Substitutions in a minibinder against an NC10 transcriptional repressor

The target was a transcriptional repressor, or possibly one domain of it, from unclassified candidate division NC10.

Target sequence: MKSGKGSRQPSAGGPPGRELAELLRAHRFRLTSQRAAVYRAVCELGHASPRQIHEIVRQTHPMLSLNTVYATLETLARVGQILRLTGLEGSLLFEAASPIHHHFHCFSCRRVLDIQDPTLDEIPLPASTRGQLTVTRRRVEFYGHCPRCRRHLGSAAPKKEVPPALLRRGKARGKGSSPPGVRRTRSGPRRA

Starting binder sequence: DESFKDFLNNEDFADLFSDEFKEALKKLFKKYYELQEQASKESRRKQDKFDQYMYLFIRVIMELKESGGDAEEKKKEAKAKMKKYLDELKEYLQ

Modelled complex:
């Protein structure tokens, strides 16, 4: 029977990686190299399924199981570092917690594109909710076919009308990419 | 592949599952791997459903651990949720 583990109080403010460690400890979890690698994979992928995350993390942790990825994702979601979301047809996706943004879902390739637009951030509350409600997030979900996939639906030739905001993705160069917001999210219905 | 076998052999979960439940889940894993070789929209939907339910199974187990794990009422609730999710997944993969 062992004990003697005194409680460790989280430190406020500190290096960014330390903040994750303190959040995990506050929820009785420890930061491990596996958990850090999973978190980094979510950040790198933007909108990621557990399988995509597993493929990335295996490059540095070859024995890591997909089951451990699922458990780690739940841990990170519980401490608020990542968000679950539902992609098309209920697919399970994750994204890093980040500032307000919106999504476009392509039915064809199943990609999720981030949209940042202050007009969408400010959609008025319905009159039925006016009063004492506190709104902490607005999220508009768009569905359709991205410009690349549109070229294959009913046309033999590629269309040249590709809005830059819908095609801009994590391929950064120089920085931070053009759209403000680099957050990527995918959502899945919880139909279980 | 062997990642899903680790779910079945996890010592934290071993006592929650009947042999019948384990066999049913093994059959679903086999079907899931077969679906990975298909490039259809329907097979992709079934794979996505499998991923969703695997995550739900993990959540049930983590919730049980947080509630003290040994309370018979909480174990009964967890087993019921697991069976419900398994049955729903079987239907979707039919």

All structures and outcomes described here were predicted by computation, and none came from a binding measurement.

The first variant, Q36L/Y55N, gave a large predicted loss against the starting design. Binder Y55, on helix 4, had lain against target Y70, L73, E74, R84, L92 and F94 and hydrogen-bonded to E74, whereas binder Q36 had only grazed target R51. The variant could not be placed reliably on the target. Removal of the aromatic ring was the likelier cause, although the substitutions were not separated.

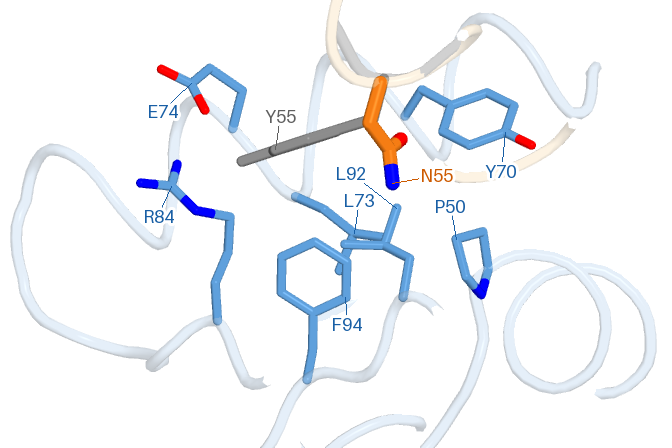
Y55N, with the old side chain in gray, the new one in orange and target residues including Y70, E74, L92 and F94 in blue. Here and below, any dashes link polar atoms that lie close in one sampled model; the text follows the consensus of the predictions, so the two can differ.

E63V left the prediction essentially unchanged, and the starting design remained the running best. Glutamate and valine both only brushed target R78, suggesting that this glutamate had contributed little.

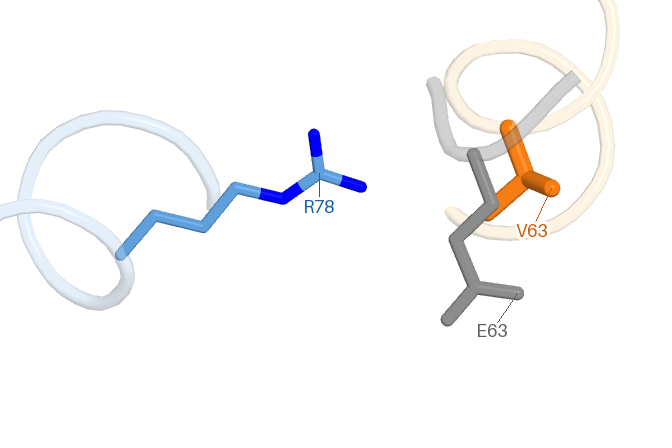
E63V beside target R78.

A predicted loss followed from Y55N/R59E/Y85F. The variant, which had no dependable pose, lacked both the binder's Y55 ring and the R59 side chain that had formed a salt bridge with target E74. A glutamate there might repel E74, but its share of the loss could not be isolated. Binder Y85 had made no consistent contact.

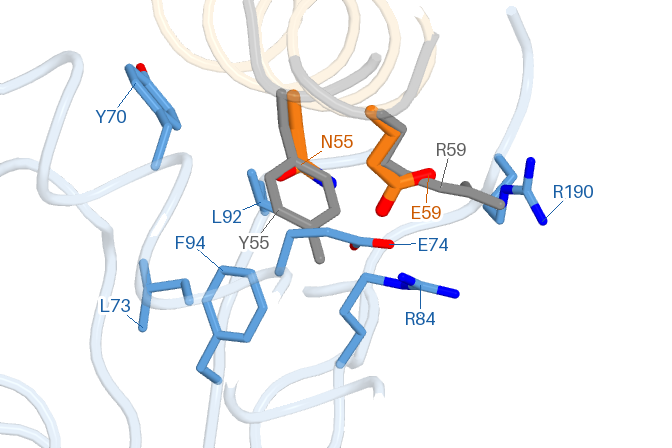
Y55N and R59E with target residues including Y70, E74 and R84.

Q36I/R44K/K84L produced neither a predicted gain nor a loss and was not kept. Binder I36 and L84 had no stable contacts, and K44 preserved a positive charge near target R110. The pose shifted: binder F7 met target A71, binder Q47 met target R51 and binder D12 paired with target R35, while binder Y32 lost its hydrogen bond to target R51.

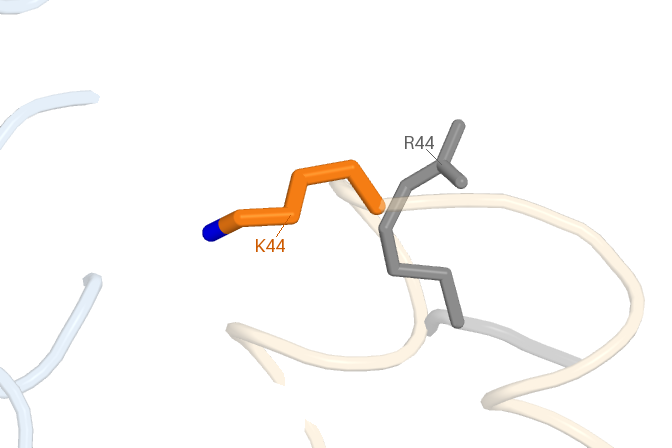
R44K, with no target residue near enough to be drawn.

D6E/K41A brought a predicted gain and became the running best. On helix 1, binder D6 had rested against target S65, and the longer glutamate formed a hydrogen bond with it. Binder position 41 had no steady contact before or after. The extra reach was a plausible explanation, but neither substitution was tried alone.

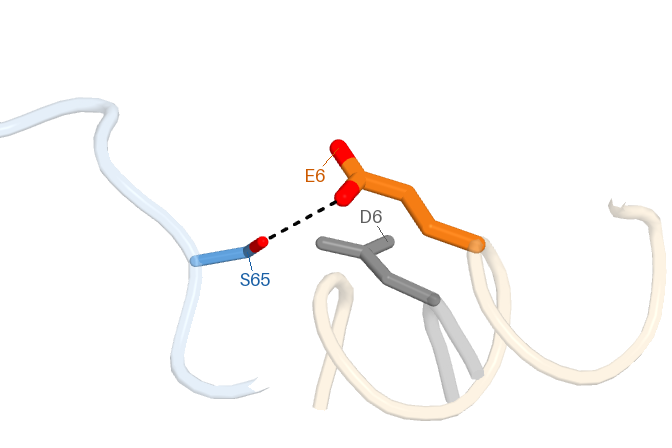
D6E beside target S65.

With M62N, the result was a predicted loss. Binder M62, on helix 4, had lain across target A71, E74 and R78. The shorter, polar asparagine hydrogen-bonded to E74 but no longer reached A71. Although some packing appeared elsewhere, target E74 lost its hydrogen bond to binder Y55 and its salt bridge to binder R59, apparently a poor exchange.

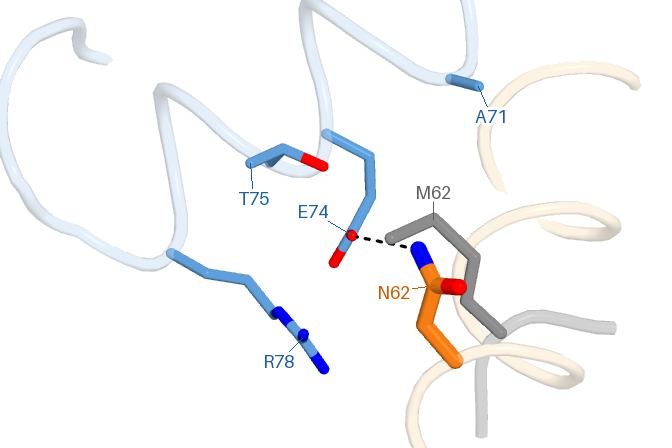
M62N with target A71, E74, T75 and R78.

M62Q caused a large predicted loss. No reliable complex emerged, so the new contacts could not be assessed. Because glutamine is about as long as methionine, the result suggested that this position needed nonpolar character and that reach alone was insufficient.

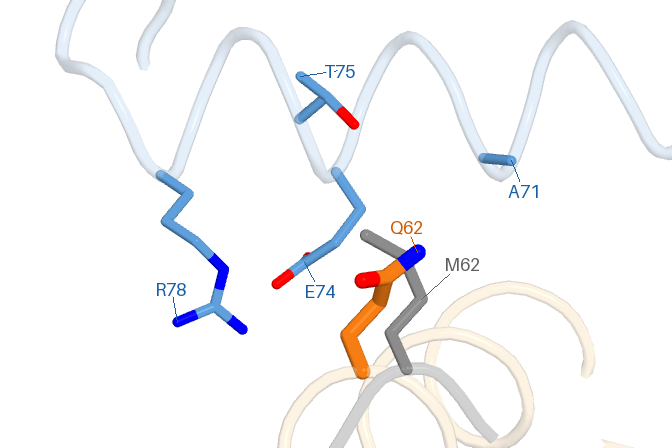
M62Q with target A71, E74, T75 and R78.

M62F yielded a predicted gain and was carried forward. Phenylalanine kept the contacts with target A71, E74 and R78 and also reached target F29. Its broad, nonpolar ring probably suited a surface formed by alanine and the hydrocarbon portions of the charged side chains.

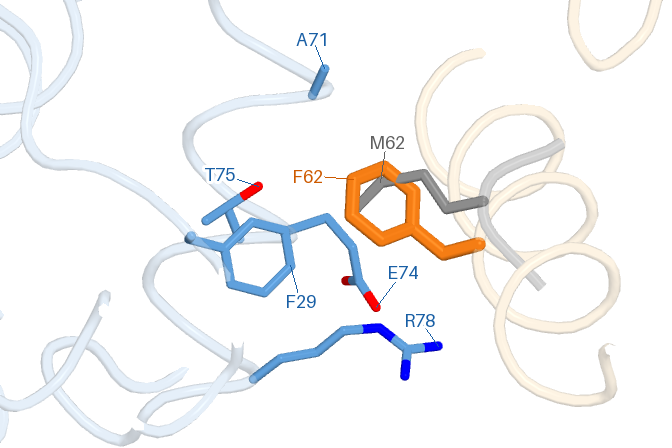
M62F with target F29, A71, E74, T75 and R78.

For Y55R/F62Y, the predicted loss was large. Arginine put a flexible, charged chain where binder Y55 had met target L73, L92 and F94, close to the positive target R84. Tyrosine added a hydroxyl to the ring that had touched target F29 and A71. Either could have disturbed packing, but the variant had no trustworthy pose to distinguish their effects.

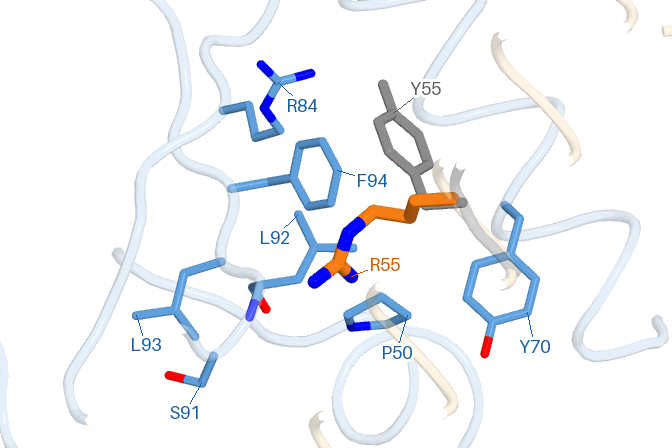
Y55R with target residues including Y70, R84, L92 and F94.

D51E led to a predicted loss. Binder D51, on helix 4, had contacted target P50, hydrogen-bonded to target Y70 and formed a salt bridge with target R51. Glutamate retained only the salt bridge, and the backbone hydrogen bond from binder Q47 to target R51 also disappeared. With charge unchanged, the added length seemed to be the problem.

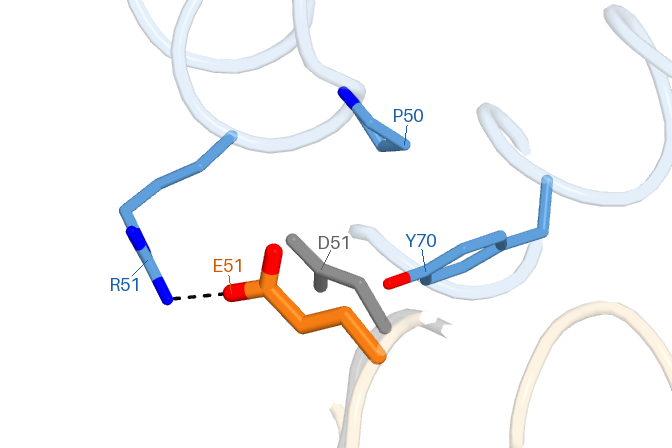
D51E with target P50, R51 and Y70.

Y32F made no appreciable difference to the prediction and was not adopted. On helix 3, binder Y32 had touched target R51 and L66, and phenylalanine kept only the R51 contact. The hydroxyl therefore appeared dispensable in this design.

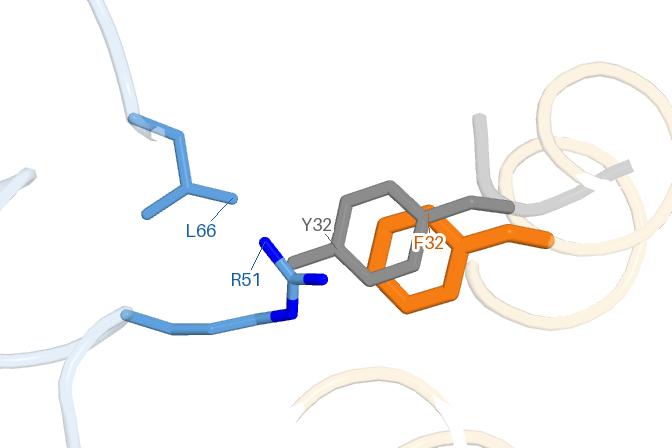
Y32F with target R51 and L66.

A predicted gain made Q47L the running best. Leucine, on helix 4, lay against target R51 as glutamine had, though without the backbone hydrogen bond. Binder S3 picked up a contact with target S65, and binder F62 lost its contact with target F29. These changes did not clearly explain the gain.

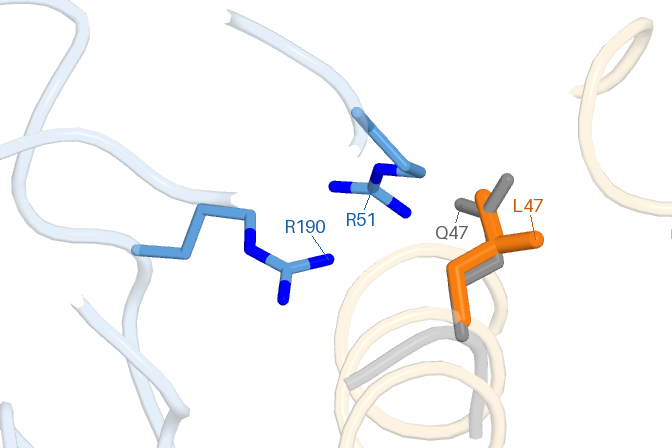
Q47L with target R51 and R190.

F50V was predicted to be neutral, and the running best stood. Both side chains only skimmed target Y70, consistent with a peripheral position. Binder F62 regained target F29, while hydrogen bonds from binder S3 and E6 to the target L66 backbone and S65, respectively, were lost.

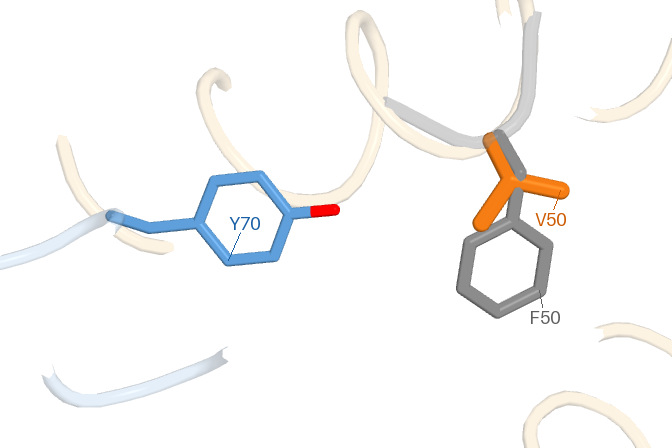
F50V beside target Y70.

F62V resulted in a large predicted loss. Where phenylalanine had spanned target A71, E74 and R78, valine touched only E74. Nonpolar character was apparently not enough without the size to cover this stretch of the target helix.

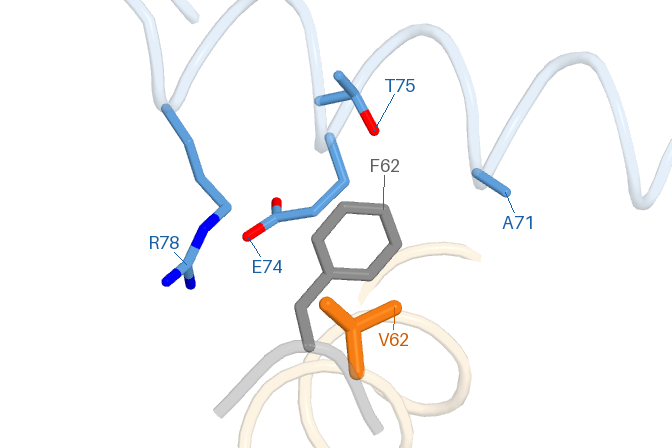
F62V with target A71, E74, T75 and R78.

Y55L also incurred a large predicted loss. Leucine still met target Y70, L92 and F94, but gave up L73, R84 and E74, including the hydrogen bond. The pose shifted, and despite new contacts elsewhere, binder I58 no longer packed against target Y70, nor binder R59 against target E74. This single substitution suggested that the site depended on tyrosine's long ring, its hydroxyl or both.

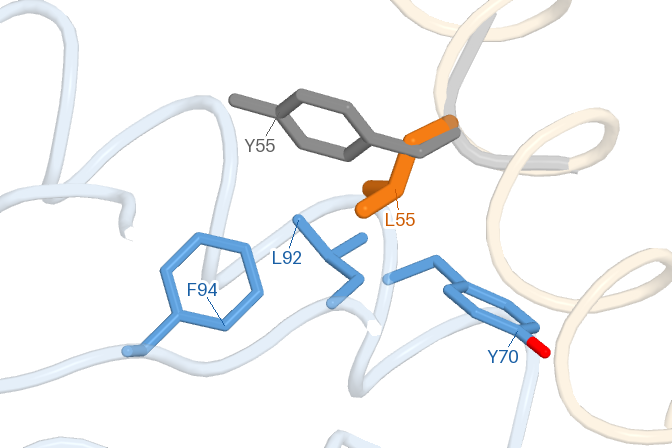
Y55L with target Y70, L92 and F94.

D15E/D51S/E63D delivered a predicted gain and replaced the running best. Binder S51 stayed against target P50 and R51, exchanging aspartate's salt bridge and its bond to target Y70 for a hydrogen bond to the R51 backbone. Binder D63 formed a salt bridge with target R78, although it also approached the like-charged target E74. Binder E15 made no lasting contact. Elsewhere, binder D48 gained a hydrogen bond to target S49, and binder Y32 and L47 lost their packing. The new polar contacts may have helped, but no single substitution could be credited.

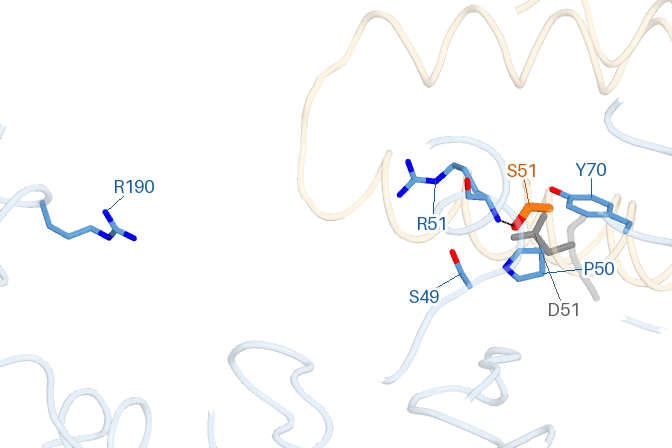
D51S with target residues including S49, P50, R51 and Y70.

N10M/Y32F/A39G showed a predicted loss. Marginal contacts of binder N10 with target N67 and of binder Y32 with target R51 vanished, which hardly explained the outcome. Y32F had been neutral in an earlier design, so the loop substitutions at 10 and 39 were possible causes, perhaps through added flexibility from glycine.

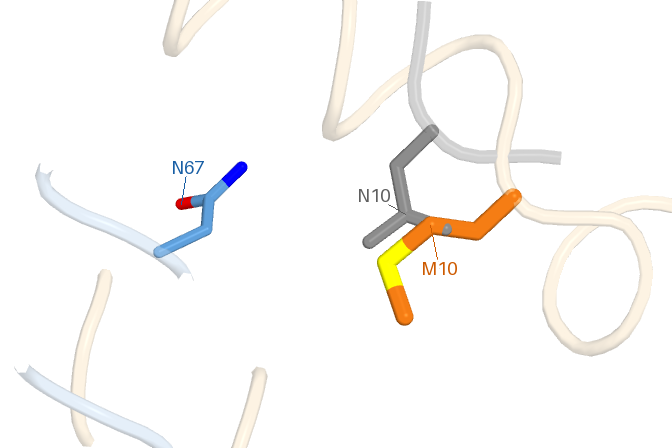
N10M beside target N67.

The best design overall carried D6E/D15E/K41A/Q47L/D51S/M62F/E63D. It showed a large predicted gain over the start and a confidently modelled interface.

Final binder sequence: DESFKEFLNNEDFAELFSDEFKEALKKLFKKYYELQEQASAESRRKLDKFSQYMYLFIRVIFDLKESGGDAEEKKKEAKAKMKKYLDELKEYLQ

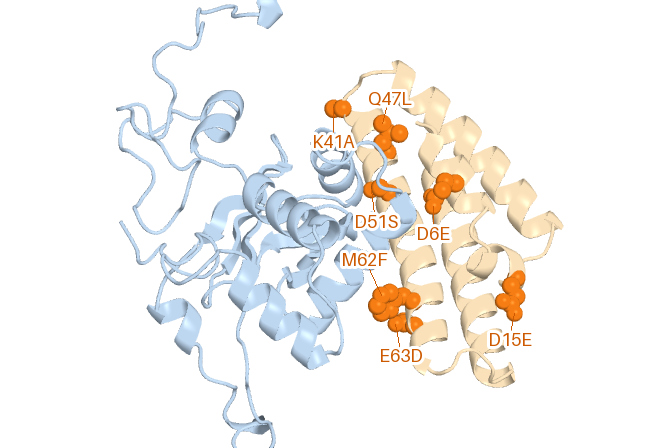
The whole final complex, with the target in pale blue, the binder in pale orange and side chains that differ from the start as orange spheres.

Taken together, the predictions favored an interface carried by binder helix 4. Position 55 called for tyrosine, its ring against target Y70, L73, L92 and F94 and its hydroxyl bonded to E74. Position 62 needed a large nonpolar side chain over target A71, E74 and R78, with phenylalanine the best of those tried. Around them, binder M54 and I58 covered target Y70, binder Q52 bonded to the backbone of target G90 and L92, and binder R59 paired with target E74, although none of these was tested alone.

The predictions also favored leucine at binder position 47 and a short polar residue at 51. Binder S51, E6 near target S65 and D63 near target R78 were supported only as parts of combined substitutions. The changes to avoid were replacing the tyrosine at 55, placing a small or amide side chain at 62, and lengthening the acid at 51.